Editing a minibinder against BHMT

The starting design is a minibinder of 64 residues, and it cannot be placed on its target with any confidence. That target is BHMT, betaine-homocysteine methyltransferase.

The target sequence: MSSFCAAVSYRNNAKPFVHSQTEEGQKVNEAACDIARQVADEGDALVAGGVSQTPSYLSCKSETEVKKVFQQQLEVFMRKNVDFLIAEYFEHVEEAVWAVEALKASGKPVAATLCIGPEGDLHSVTPGECAVRLVKAGDDRF

The starting binder: QSSKERKVTIYVLDKDNDDPDKPRRIEIEVDENGILHIDLDKLGLEMIVIIGDDEEDFDIEFKR

Backbone model:
Amino acid sequence: MSSFCAAVSYRNNAKPFVHSQTEEGQKVNEAACDIARQVADEGDALVAGGVSQTPSYLSCKSETEVKKVFQQQLEVFMRKNVDFLIAEYFEHVEEAVWAVEALKASGKPVAATLCIGPEGDLHSVTPGECAVRLVKAGDDRF
Amino acid sequence: QSSKERKVTIYVLDKDNDDPDKPRRIEIEVDENGILHIDLDKLGLEMIVIIGDDEEDFDIEFKR
């Protein structure tokens, strides 16, 4: 399994770190968004709300259950009015597509990043086909 | 010699390319500070996919 993708830092595009779906975790995520906005304003940068691969997908939960996790995270980003959303560091294009589909409902721009090698994702979907599937999932202008 | 000449492959669907089955594949250089610069408005991007290598260390800056 790939143990590391290129580190993507959004210090110039400040990005809140999403920890938990509990009330305490939501408060932490809200505070992280506030810090990200402060940092972004210093550099004329954008704030991104990010989601990443979930334990639910790894334990074979349904599309509906996995999307619910992304939807709960999105609620925080919408309250904090982030500038765009990003589905980041996914190792399975299927899960990344579900994330993009969930985030697209926001009406905000959505980006996606994969942590995969030239052999493709962890289901052996080639990088090119991963890109096609993600582009189709996010085919919406901002 | 340093490996500072790193390129990141991205796939884009922009205003001039309306075929989602054939997104445009481009390579963008990471700058000397390790930052990949992406201007969403000037590129006219609808969707962007960034594929990173396991051993690469770079930051992404999105602008509008």

All structures and outcomes here are computational, predicted by a model rather than measured in an experiment. Each step applies several edits to the working design, the best binder so far, and is compared with it. The edits are discarded unless they rank higher.

Step 1 changes Ile35 to Ala, Asp53 to Gln and Glu56 to Trp, and the ranking holds about level. Ala35 grazes the target's Arg11 and Gln53 its Ile116, while the bulky Trp56 finds no lasting partner.

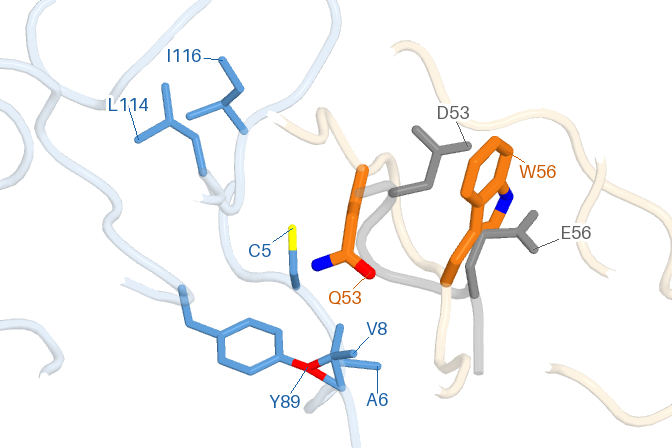
Glu56 to Trp and Asp53 to Gln near the target's Tyr89, Leu114 and Ile116, with old side chains gray, new ones orange and target residues blue. The close-ups each come from a single predicted structure, whose polar contacts are dashed; the text follows the consensus of the predictions, so the two can differ.

Step 2 pairs Asp41 to Glu with Asp53 to Gln, and the calculation is indifferent. Glu41 keeps its negative charge and stays clear of the target, and Gln53 again only brushes the target's Ile116.

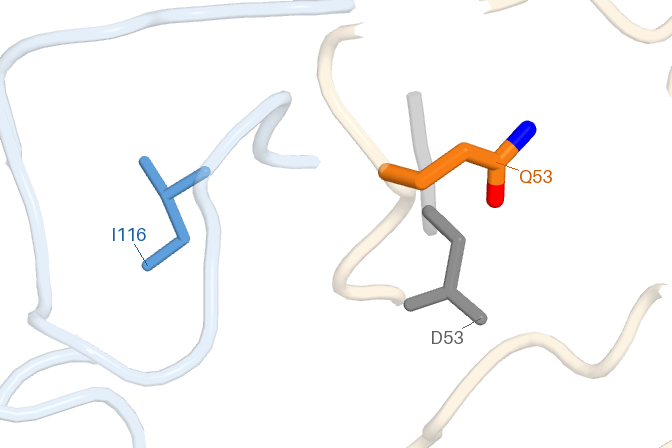
Asp53 to Gln beside the target's Ile116.

Step 3 tries Ile35 to Tyr, Asp54 to Asn, Glu56 to Lys and Asp57 to Asn, with no real change in rank. Tyr35, Asn54 and Lys56 rest against the target's Arg11, Cys115 and Tyr89 respectively, but these scattered contacts bring no predicted gain.

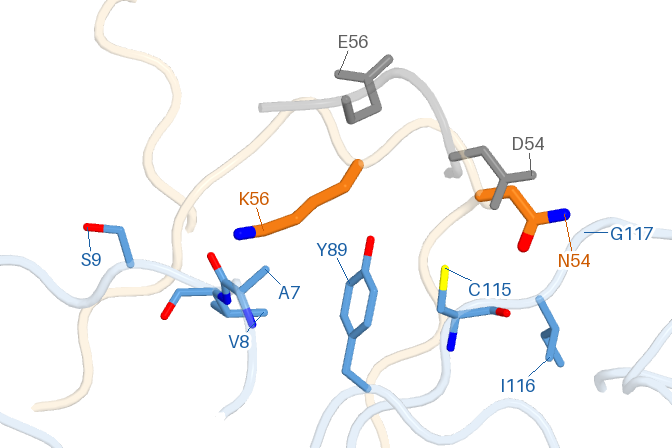
Asp54 to Asn and Glu56 to Lys, with the target's Tyr89 and Cys115.

Step 4 makes Leu13 to Ile, Phe58 to Met, Ile60 to Asn and Arg64 to Lys, and ranks lower. The binder's placement is uncertain both before and after, so contacts cannot explain the loss.

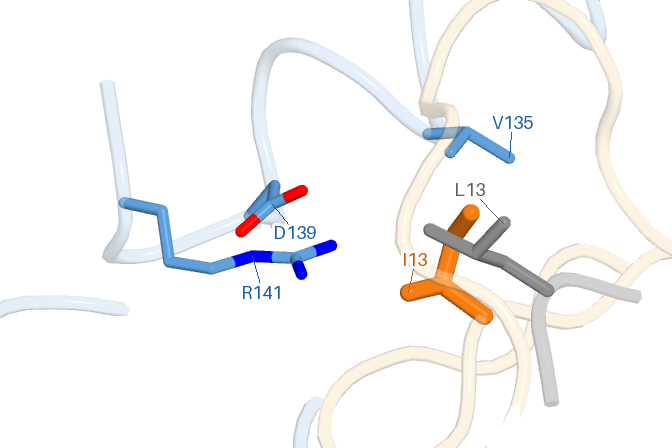
Leu13 to Ile, with the target's Val135, Asp139 and Arg141.

Step 5 brings Lys15 to Leu, Phe58 to Trp and Asp59 to Pro, and ranks about the same. Leu15 lies against the target's Arg141 and hydrogen bonds to it through its own backbone. Pro59 skims the target's Ser3, and Trp58 holds on to nothing.

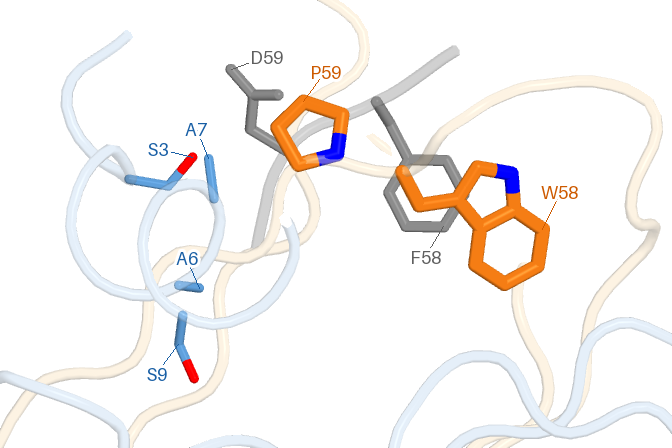
Asp59 to Pro and Phe58 to Trp, with the target's Ser3, Ala6, Ala7 and Ser9.

In step 6, Leu40 to Gln, Gly52 to Met and Ile60 to Leu leave the ranking essentially unchanged. The model still cannot settle the binder, and the starting sequence remains the working design.

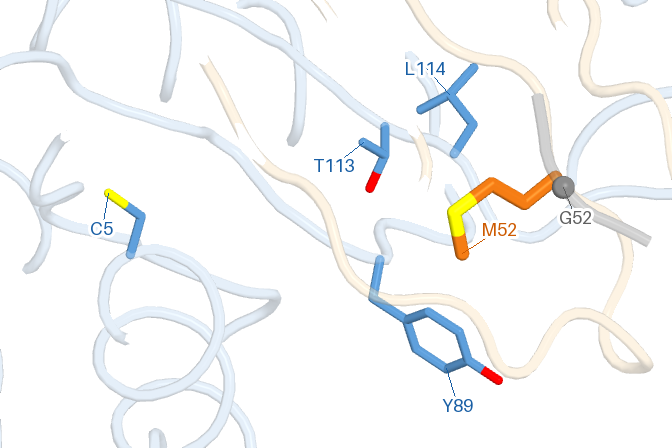
Gly52 to Met, with the target's Tyr89, Thr113 and Leu114.

Step 7 changes Leu40 to Met, Leu45 to Phe and Glu61 to Asp, and the modelled interface improves greatly. The binder now has a defined seat. Met40 presses against the target's Phe84 and Pro109, Phe45 meets that same proline, and Asp61 hydrogen bonds to the target's Asn12. A flexible methionine and a flat aromatic ring plausibly suit this nonpolar patch, though no edit can be credited alone. All three carry forward.

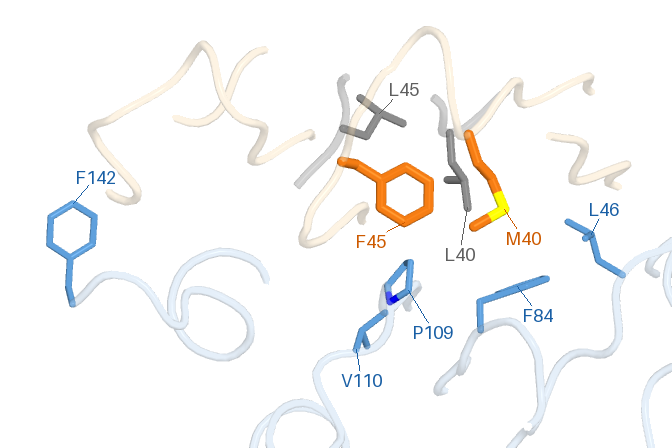
Leu40 to Met and Leu45 to Phe, with the target's Leu46, Phe84, Pro109 and Val110.

Step 8, with Leu13 to Val, Pro23 to Ile and Arg64 to Pro, is disfavored by the calculation. Val13 and Pro64 keep their predecessors' partners, but Ile23 reaches only the target's Val135, where proline also met Val132. The binder's Pro20 and Asp21 both let go of the target's Lys136, breaking a salt bridge. A looser hold on this target helix may outweigh the contacts gained elsewhere.

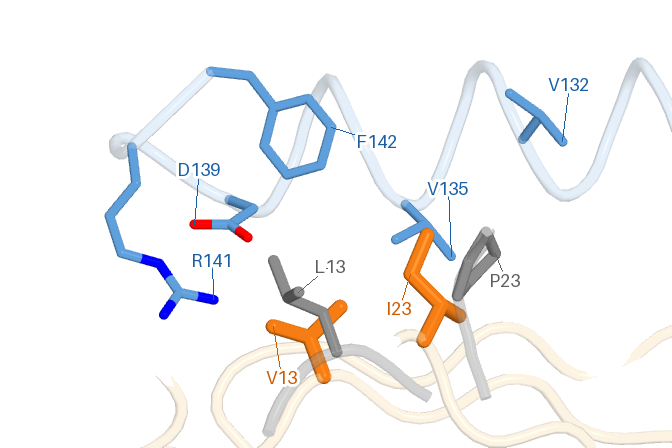
Leu13 to Val and Pro23 to Ile, with the target's Val132, Val135 and Asp139.

Step 9 combines Gly52 to Gln with Asp54 to Pro and is predicted to strengthen binding. Gly52 only grazed the target, whereas Gln52 forms backbone hydrogen bonds with its Leu114 and Ile116, extending the pairing between a binder strand and a target strand. Pro54 replaces glancing contacts with packing against the target's Cys115 and Ile116. Both edits restrict backbone motion, which may steady the strand's end, and both are kept.

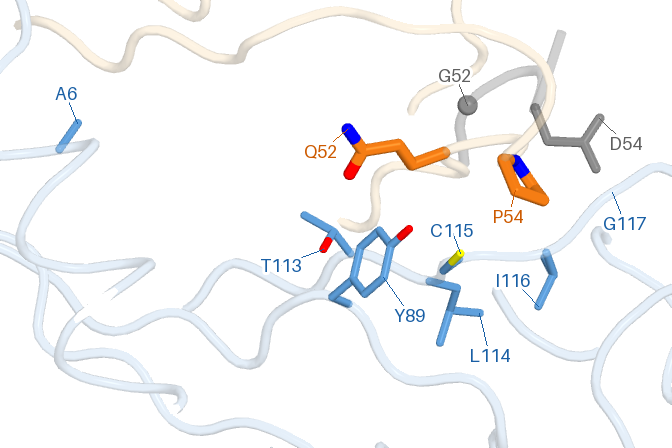
Gly52 to Gln and Asp54 to Pro, with the target's Leu114, Cys115 and Ile116.

Step 10 introduces Asp18 to Tyr, Pro20 to Tyr, Phe62 to Val and Arg64 to Val, for a large predicted loss. The binder can no longer be placed reliably. Phe62 had covered the target's Phe84, Ile86 and Ala111, a greasy surface that valine may be too small to span. Pro20 and Arg64 also had contacts, so the blame may be shared.

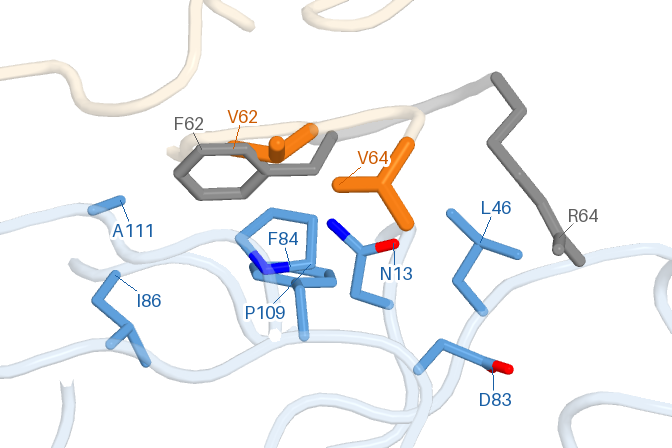
Phe62 to Val and Arg64 to Val, with the target's Leu46, Phe84, Ile86 and Ala111.

Step 11 makes Asp19 to Gln, Gln52 to Met and Phe62 to Arg, and ranks far lower. Again the placement dissolves. Methionine could in principle make the same backbone bonds as Gln52, so suspicion falls more on putting a charged arginine where Phe62 met nonpolar residues.

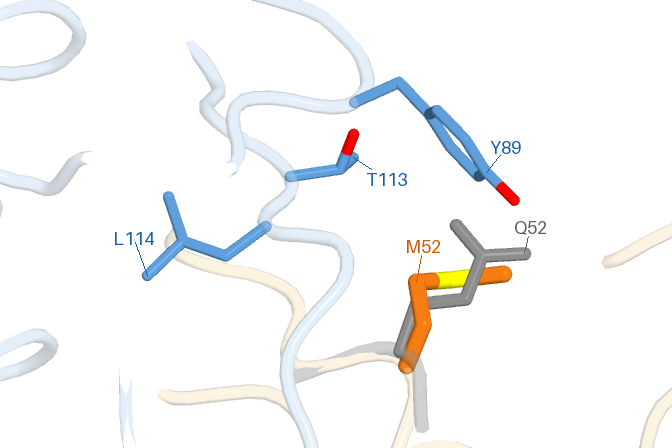
Gln52 to Met, with the target's Tyr89, Thr113 and Leu114.

With Pro20 to Lys, Asp21 to Gln and Ile50 to Leu in step 12, the modelled interface deteriorates sharply. Leu50 preserves the backbone bonds to the target's Ala112 and Leu114. Lys20 and Gln21, however, both disengage, giving up contact with the target's Lys136 and Asp139. Neutral glutamine cannot replace the salt bridge from Asp21 to Lys136, which is a likely part of the cost.

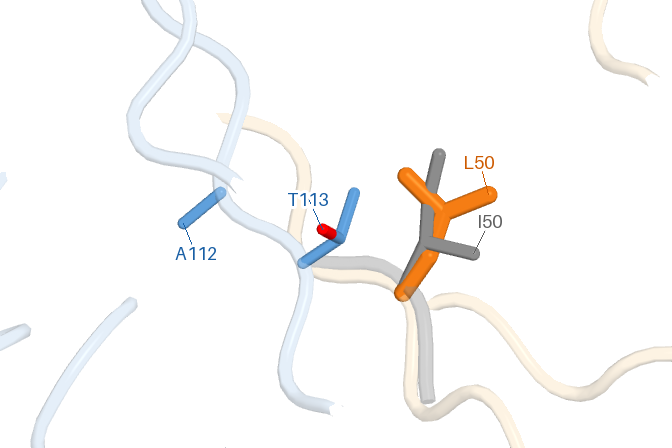
Ile50 to Leu, with the target's Ala112 and Thr113.

Step 13 tries Asp18 to Asn, Phe45 to Ile and Asp53 to Leu, and is strongly disfavored. Leu53 settles against the target's Gly117, but Ile45 loses the ring's contact with its Pro109. The binder's Met40 also leaves the target's Phe84, and its Glu46 drops the backbone bond to the target's Val110. This suggests that Phe45 supports its neighbours.

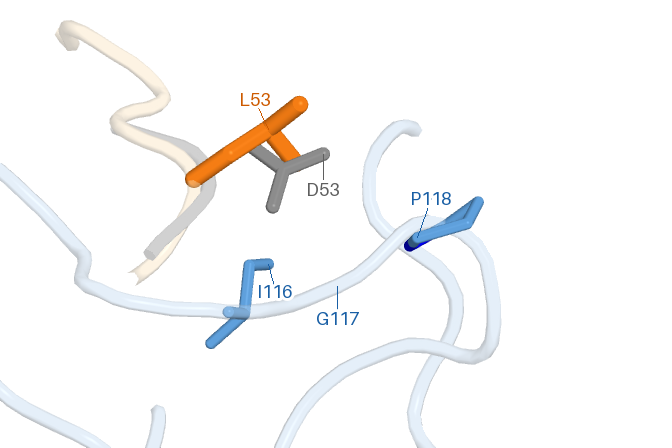
Asp53 to Leu, with the target's Ile116, Gly117 and Pro118.

Step 14 changes Lys42 to Glu, Gly44 to Pro, Met47 to Val and Ile48 to Leu, and ranks higher. Positions 42 and 44 stay off the target, and Leu48 keeps the backbone bonds to its Val110 and Ala112. Val47 touches only the target's Gly138, where methionine also reached Val100, Val110 and Leu134, while the binder's Phe45 picks up Val110. The contacts do not readily explain the gain, though valine's preference for strands or a stiffer loop may help. All four edits join the working design.

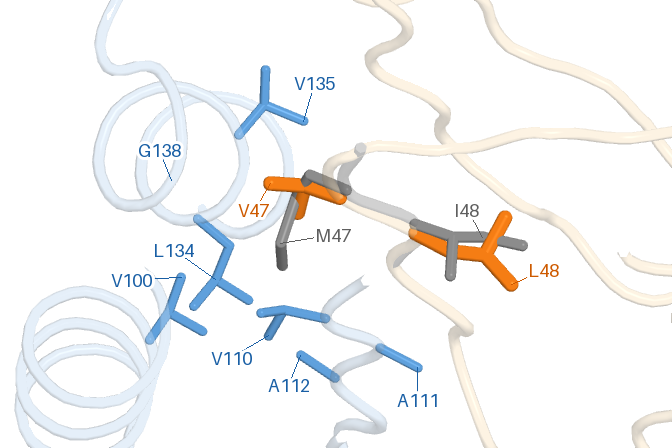
Met47 to Val and Ile48 to Leu, with the target's Val110, Ala112, Leu134 and Gly138.

Step 15 brings Phe45 to Leu, Leu48 to Val, Ile50 to Val and Phe58 to Tyr, and is predicted to weaken binding considerably. Leu45 abandons the target's Pro109, Val110 and Ala111, and the binder's positions 46 and 48 both lose their backbone bonds to Val110. Val50 holds its place. The paired strands appear to peel apart at the end where the ring sat.

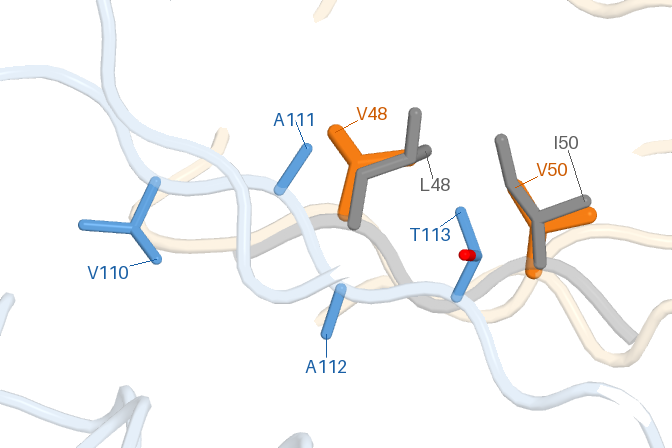
Ile50 to Val and Leu48 to Val, with the target's Val110, Ala111, Ala112 and Thr113.

Step 16, with Pro20 to Gln, Val49 to Trp and Asp59 to Tyr, gives a predicted loss. Val49 nestled against the target's Ala131 and Leu134, while the much larger tryptophan trades Ala131 for Gly138. Gln20 makes no lasting contact, and the binder's Asp21 moves its salt bridge from the target's Lys136 to Arg141. Either the added bulk or the missing proline could be shifting the binder on the helix.

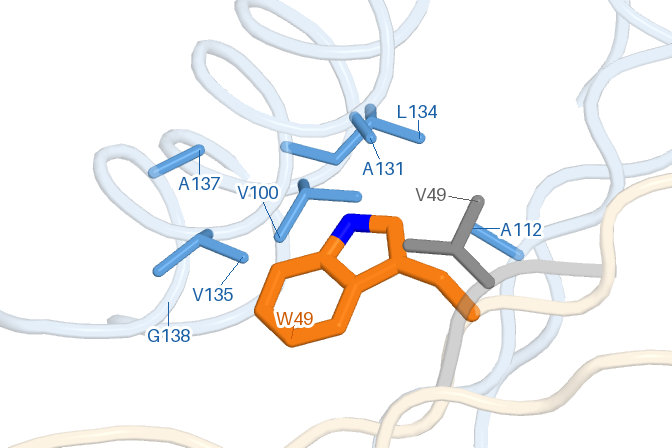
Val49 to Trp, with the target's Ala131, Leu134, Val135 and Gly138.

Step 17 makes Asn17 to Thr, Asp18 to Lys and Glu46 to Tyr, and the calculation favors it. Glu46 sat close to the target's Asp140, like charge beside like. Tyrosine removes that pairing and keeps the backbone bond to the target's Val110. Positions 17 and 18 give up their backbone bonds to the target's Arg141, so relief of repulsion is a plausible, if unisolated, source of the gain. The three edits are retained.

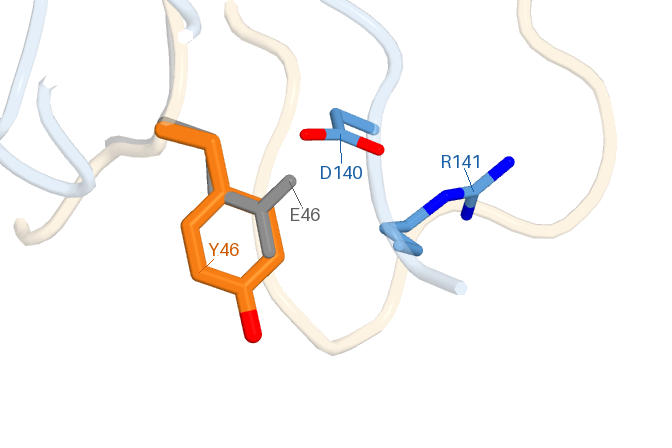
Glu46 to Tyr, with the target's Asp140 and Arg141.

Step 18 tries Phe45 to Leu, Val47 to Ile, Lys63 to Asn and Arg64 to Gly, and ranks much lower. Ile47 adds contacts with the target's Val100 and Val135, and Asn63 hydrogen bonds to the backbone of its Leu46. But Leu45 and Gly64 detach, and the binder's Met40 and Phe62 lose the target's Pro109 and Ala111 respectively. Once more, a large loss accompanies removal of the ring at position 45.

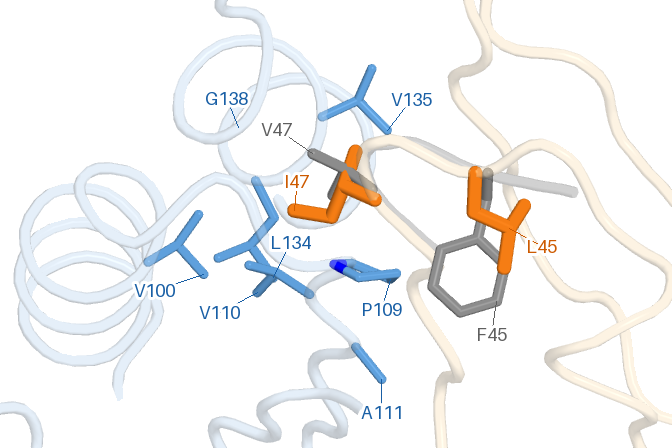
Val47 to Ile and Phe45 to Leu, with the target's Val100, Pro109, Val110 and Val135.

The best design overall comes from step 17 and carries the edits of steps 7, 9, 14 and 17. It ranks far above the start, and its interface is predicted with confidence.

Its sequence: QSSKERKVTIYVLDKDTKDPDKPRRIEIEVDENGILHIDMDELPFYVLVIIQDPEEDFDIDFKR

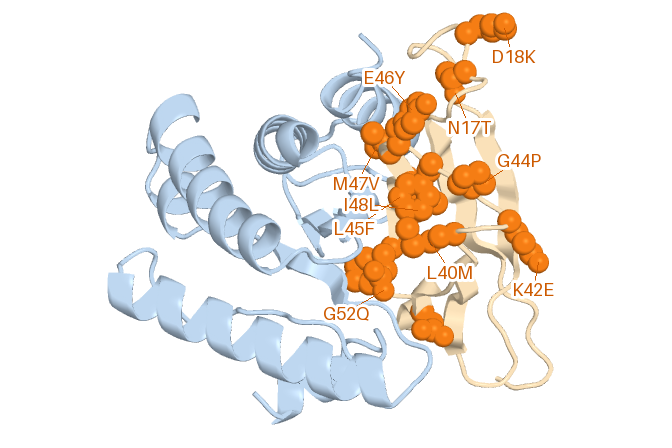
The whole final complex, with the target pale blue, the binder pale orange and side chains that differ from the start as orange spheres.

For this target, the predictions favor a binder strand whose positions 46, 48, 50 and 52 pair backbone to backbone with the target from Val110 to Ile116, followed by proline at 54. They favor methionine at 40 and phenylalanine at 45 and 62, covering the target's nonpolar Phe84, Ile86, Pro109 and Ala111. Against the target's helix, they favor compact valines at 47 and 49, leucine at 13, prolines at 20 and 23, and an aspartate at 21 to meet Lys136.

Because the edits come in groups, these preferences are inferences. The most consistent warnings are against replacing the binder's Phe45, Phe62 or Pro20. A bulky residue at 49 and a negative charge at 46, beside the target's Asp140, also look worth avoiding.